The target is a plasmid stabilization protein from the Patescibacteria group, or possibly one domain of it. The binding site is a largely helical surface of basic and aromatic side chains, bordered by acidic loop residues and a stretch of strand.

Target sequence: MYRYAFREQALKDIKKLPKDVQIRILKKLDYFVSTDNPLQFADRLINFEIGTYRYRIGNYRVIFDLEEEVVVVITLGHCREIYR

The starting binder, an antibody Fv: VH: EVQLVQSGAEVKKPGESLKISCKGSGYTSKHPVIGWVRQMPGKGLEWMGYIKIGDSKTRYSEKFKVQVTISADKSISTAYLQWSSLKASDTAMYYCARSFYYKGELKQYNVWGQGTLVTVSS VL: DIVMTQTPLSLSVTPGQPASISCRSSQSVLNSDGFNLLHWYLQKPGQSPQLLIWEADNRLSGVPDRFSGSGSGTDFTLKISRVEAEDVGVYYCMQNLDNIVTFGQGTKVEIK

Residues are numbered sequentially along each chain, and the binder's are marked VH or VL. All structures and binding effects here are computed predictions, not measurements.

## VH R98K

Following VH R98K, how does the binder compare with the starting design? It is predicted to bind far worse. VH Arg98, in CDR-H3, forms a salt bridge with target Asp36, whereas the lysine candidate cannot be placed reliably on the target. Lysine keeps the charge, so arginine's reach and broad guanidinium group probably matter. Arginine stays.

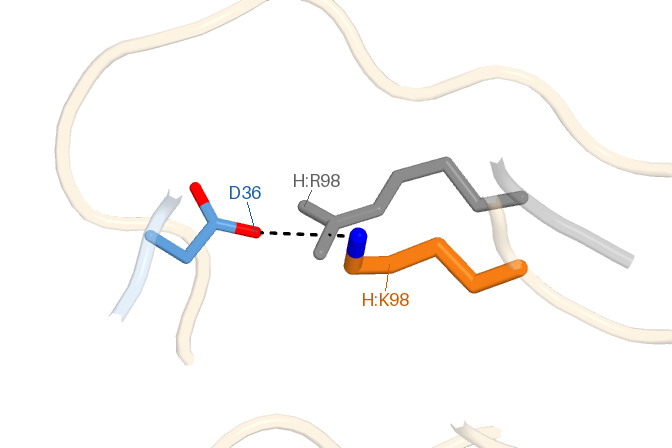
VH R98K beside target Asp36, with the old side chain gray, the new one orange and the target blue. Throughout, dashed lines are the polar contacts of just the one model drawn; some don't hold up in repeat predictions, and the text doesn't count them.

## VL W54Y

Is VL W54Y likely to hurt the interaction? Yes, it is expected to. The framework residue VL Trp54 rests against target Phe32 and Phe41, and tyrosine yields no dependable model of the complex. Its smaller ring may cover this aromatic patch less well, and the swap is dropped.

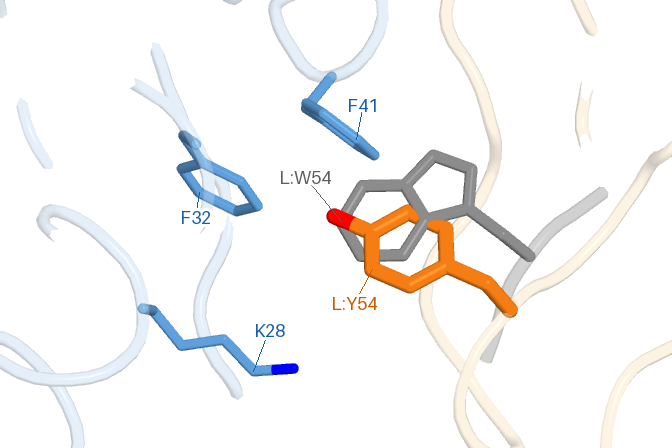
VL W54Y with target Lys28, Phe32 and Phe41.

## VH K107R

If the VH K107R candidate were made, would it lose grip on the target? Yes, its predicted grip loosens sharply. VH Lys107, in CDR-H3, lies against target Tyr31, near the like charge of target Lys28. With arginine, the binding arrangement becomes uncertain, perhaps because the bulkier tip fits poorly here. Lysine stays.

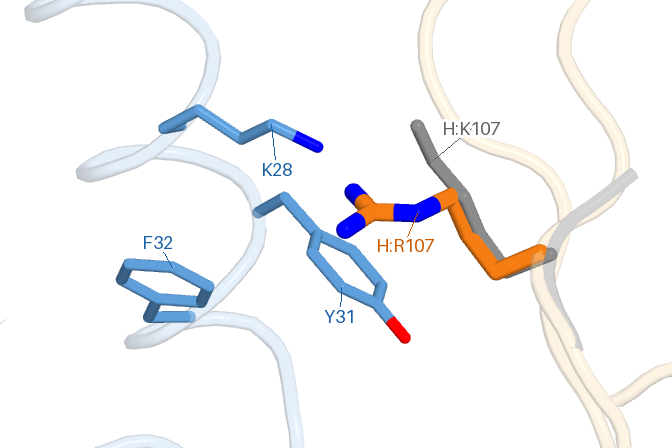
VH K107R laid onto the earlier design's pose, with target Lys28, Tyr31 and Phe32.

## VL S61L

What happens to binding with VL S61L? It is predicted to stay about the same. In CDR-L2, serine and leucine both touch target Gln40 and share a backbone-to-backbone hydrogen bond with it. Such a bond needs no particular side chain, which may explain the tolerance. Serine is retained.

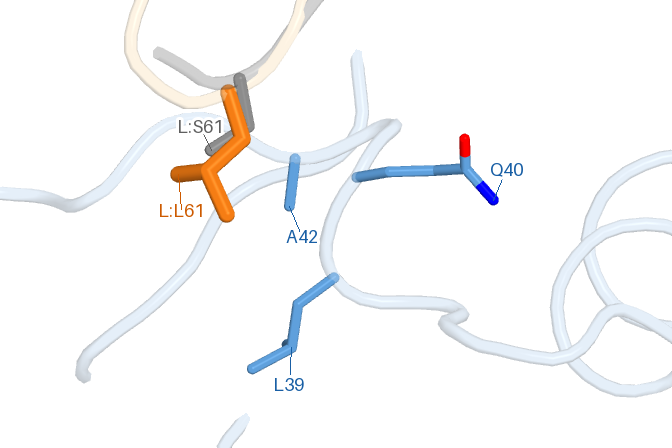
VL S61L with target Leu39, Gln40 and Ala42.

## VH F100Y

Is VH F100Y harmful or helpful to the complex? Helpful, by prediction. At this CDR-H3 position, either ring sits against target Tyr31 and Thr35. Tyrosine adds a hydroxyl that could suit the polar loop nearby, but the unchanged contacts do not explain the gain. This candidate becomes the best design so far.

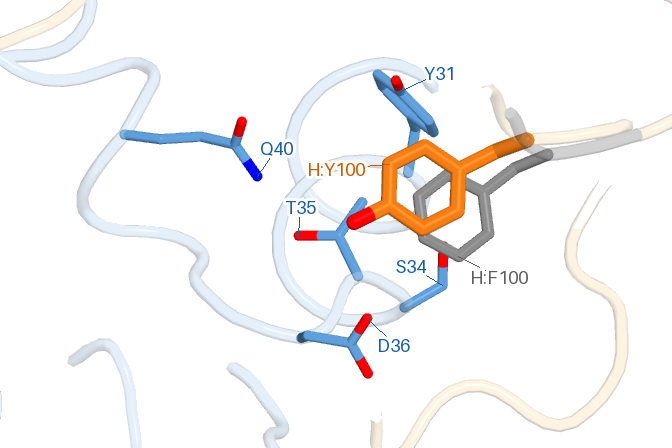
VH F100Y with target Tyr31, Ser34, Thr35, Asp36 and Gln40.

## VH Y100N

Does VH Y100N do anything to binding at all? Yes, it weakens predicted binding. Where VH Tyr100 leans on target Tyr31 and Thr35, the shorter asparagine only grazes them. Polarity apparently cannot replace the ring's surface, so tyrosine stays.

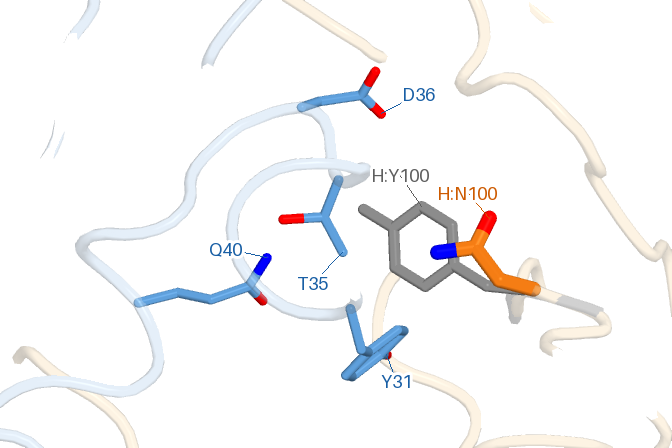
VH Y100N with target Tyr31, Thr35, Asp36 and Gln40.

## VH Y100H

Following VH Y100H, how does the binder compare with the best design so far? Its computed binding is worse. Histidine keeps tyrosine's contact with target Thr35 but loses target Tyr31, suggesting that a larger ring is needed to span both. The swap is set aside.

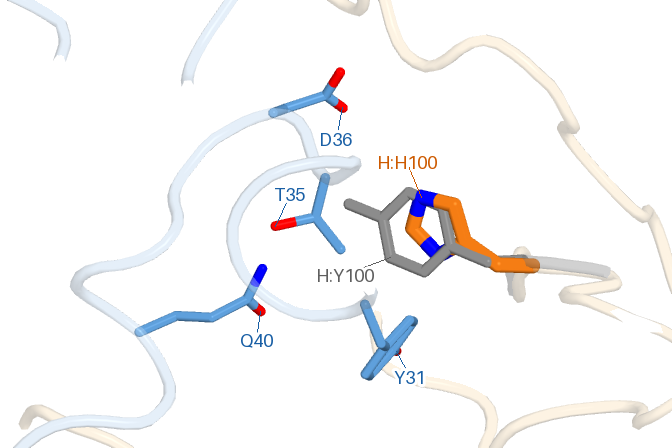
VH Y100H with target Tyr31, Thr35, Asp36 and Gln40.

## VH R98A

Is VH R98A likely to hurt the interaction? Yes, the predicted damage is large. Alanine cannot make arginine's salt bridge to target Asp36, and no trustworthy bound structure emerges. Since lysine also fares badly, this position seems to need both arginine's charge and its shape. VH Arg98 remains.

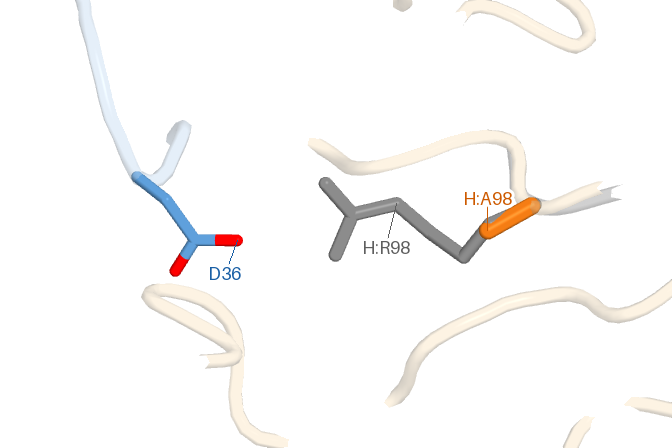
VH R98A laid onto the earlier design's pose, with target Asp36.

## VH K107E

Would a VH K107E candidate lose grip on the target? Yes, its modelled grip loosens. Glutamate still touches target Tyr31 and removes the like-charge pairing with target Lys28, which sounds favorable, yet no salt bridge appears. The contacts leave this loss unexplained. Lysine, preferred over both arginine and glutamate, is kept.

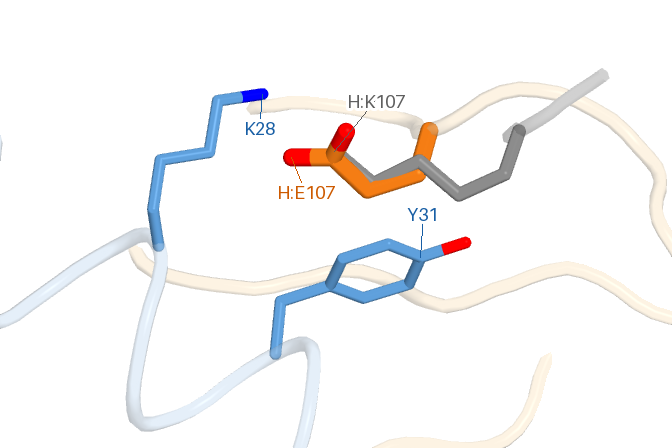
VH K107E with target Lys28 and Tyr31.

## VL D33Q

What happens to binding with VL D33Q? It is expected to fall steeply. VL Asp33, in CDR-L1, forms a salt bridge with target Lys27. Glutamine is longer and neutral, and leaves the binder's placement in doubt. Losing the charge pair is the likely cause, and aspartate stays.

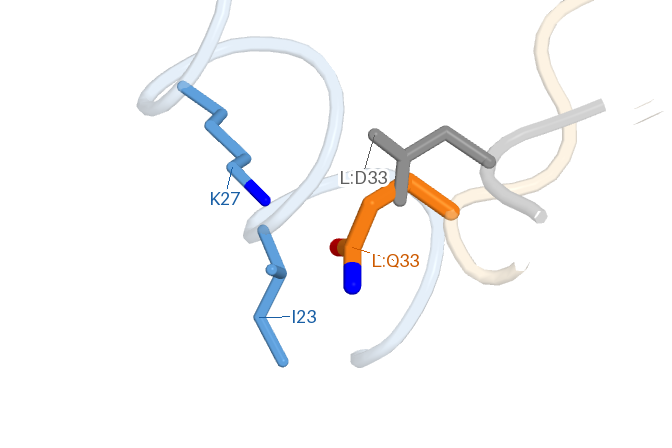
VL D33Q with target Ile23 and Lys27.

## VL E55N

Is VL E55N harmful or helpful to the complex? Very harmful, according to the prediction. VL Glu55, in CDR-L2, makes a salt bridge with target Lys28, while the shorter, uncharged asparagine gives no convincing bound arrangement. This basic helix appears to need acidic partners, so glutamate remains.

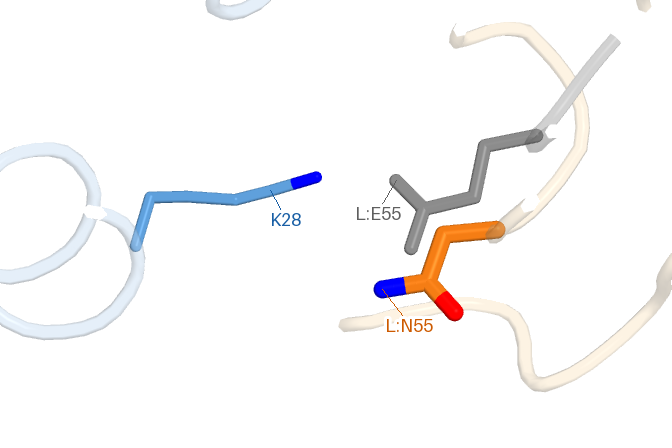
VL E55N with target Lys28.

## VL W54Y alongside VH Tyr100

With VH Tyr100 in place, does VL W54Y do anything to binding? Yes, it again weakens computed binding. This time the contacts can be read: tyrosine touches target Phe41 and hydrogen-bonds to its backbone, but loses tryptophan's contact with target Phe32. The new bond seemingly cannot repay the lost aromatic coverage. Tryptophan stays.

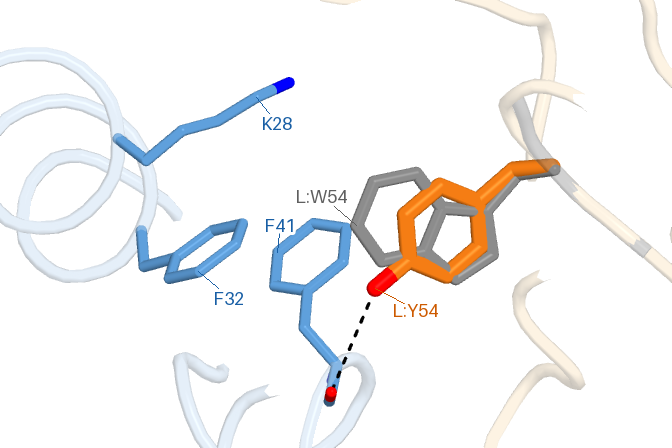
VL W54Y with target Lys28, Phe32 and Phe41.

## VL R59F

Following VL R59F, how does the binder compare with the best design so far? It is predicted to bind better. VL Arg59, in CDR-L2, has no lasting target contact. Phenylalanine lies against target Arg56, and their backbones form a hydrogen bond. Replacing a positive charge with a ring plausibly eases the approach to that arginine.

The binder also shifts. VH Tyr100 gains a hydrogen bond to target Gln40, while VL Phe35 and VL Trp54 meet target Lys27 and Lys28, respectively. VH Val2 leaves target Asp36, and VH Tyr102 loses its packing and hydrogen bond with target Asp30. The benefit may therefore be spread across the interface. The swap is carried forward.

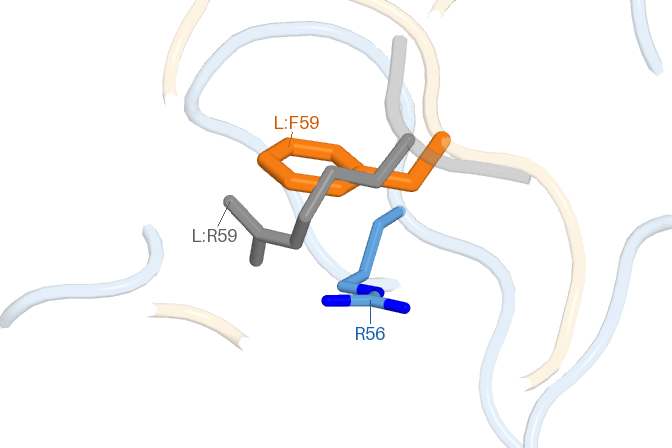
VL R59F with target Arg56, the old binder laid onto the new pose.

## VL L60Y

Is VL L60Y likely to hurt the interaction? No, it is predicted to help greatly. In CDR-L2, the backbone of VL Leu60 hydrogen-bonds to target Arg56. Tyrosine preserves that bond and also reaches target Phe41, probably extending the aromatic cluster around VL Trp54.

Elsewhere, VH Tyr100 settles against target Gln40 and VL Asn58 against target Ile57, while VH Lys107 comes near target Lys28 again. VH Asn110 and VL Ser61 lose their hydrogen bonds to target Gln40. This candidate becomes the best design so far.

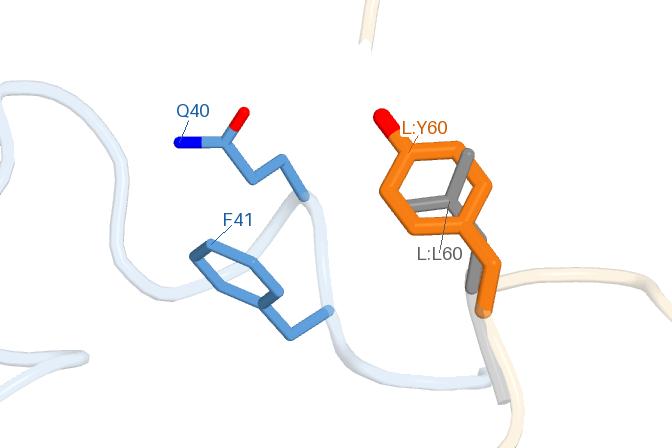
VL L60Y with target Gln40 and Phe41.

## VH G26K

Would a VH G26K candidate lose grip on the target? No, its predicted grip is about the same. Neither glycine nor lysine at this CDR-H1 position makes steady contact with the target, which probably explains the indifference. Glycine is retained.

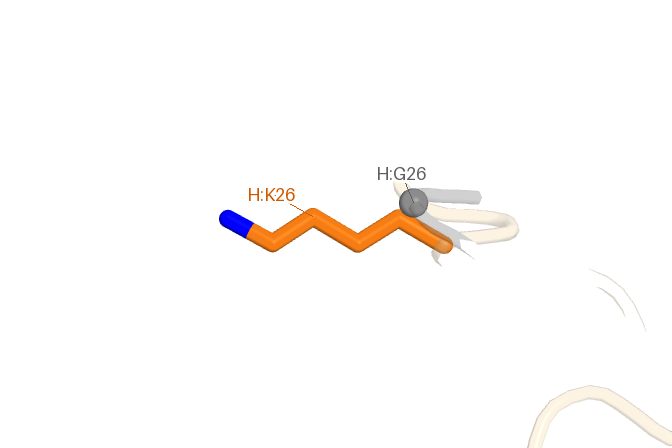
VH G26K, with no target residue close enough to draw.

## The resulting design

The best design overall carries VH F100Y, VL R59F and VL L60Y. It is predicted to bind far better than the start, with a confidently modelled interface.

Its sequence: VH: EVQLVQSGAEVKKPGESLKISCKGSGYTSKHPVIGWVRQMPGKGLEWMGYIKIGDSKTRYSEKFKVQVTISADKSISTAYLQWSSLKASDTAMYYCARSYYYKGELKQYNVWGQGTLVTVSS VL: DIVMTQTPLSLSVTPGQPASISCRSSQSVLNSDGFNLLHWYLQKPGQSPQLLIWEADNFYSGVPDRFSGSGSGTDFTLKISRVEAEDVGVYYCMQNLDNIVTFGQGTKVEIK

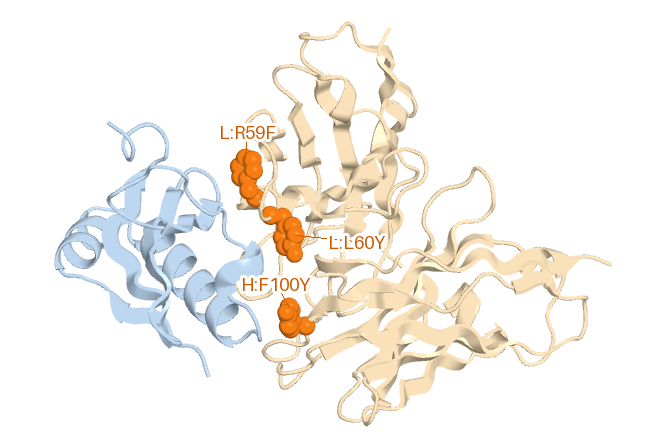
The whole final complex, with the target pale blue, the binder pale orange and side chains that differ from the start as orange spheres.

## What does this target want from a binder?

The predictions favor well-matched charge pairs: VH Arg98 with target Asp36, VL Asp33 with target Lys27, and VL Glu55 with target Lys28. In the final model, VL Asp57 and VL Asp65 also pair with target Arg24 and Arg56, though no swap tests them.

They also favor large aromatic side chains: VL Trp54 across target Phe32 and Phe41, VL Tyr60 on target Phe41, and VL Phe59 against target Arg56. VH Tyr100 ends up resting on target Thr35 and hydrogen-bonding to target Asp36 and Gln40.

The swaps tried at VL Ser61 and VH Gly26 make little computed difference. The predictions argue against neutralizing the tested salt bridges, shrinking the rings at VH 100 or VL 54, reversing the charge of VH Lys107, and treating lysine and arginine as interchangeable at VH 98 or VH 107.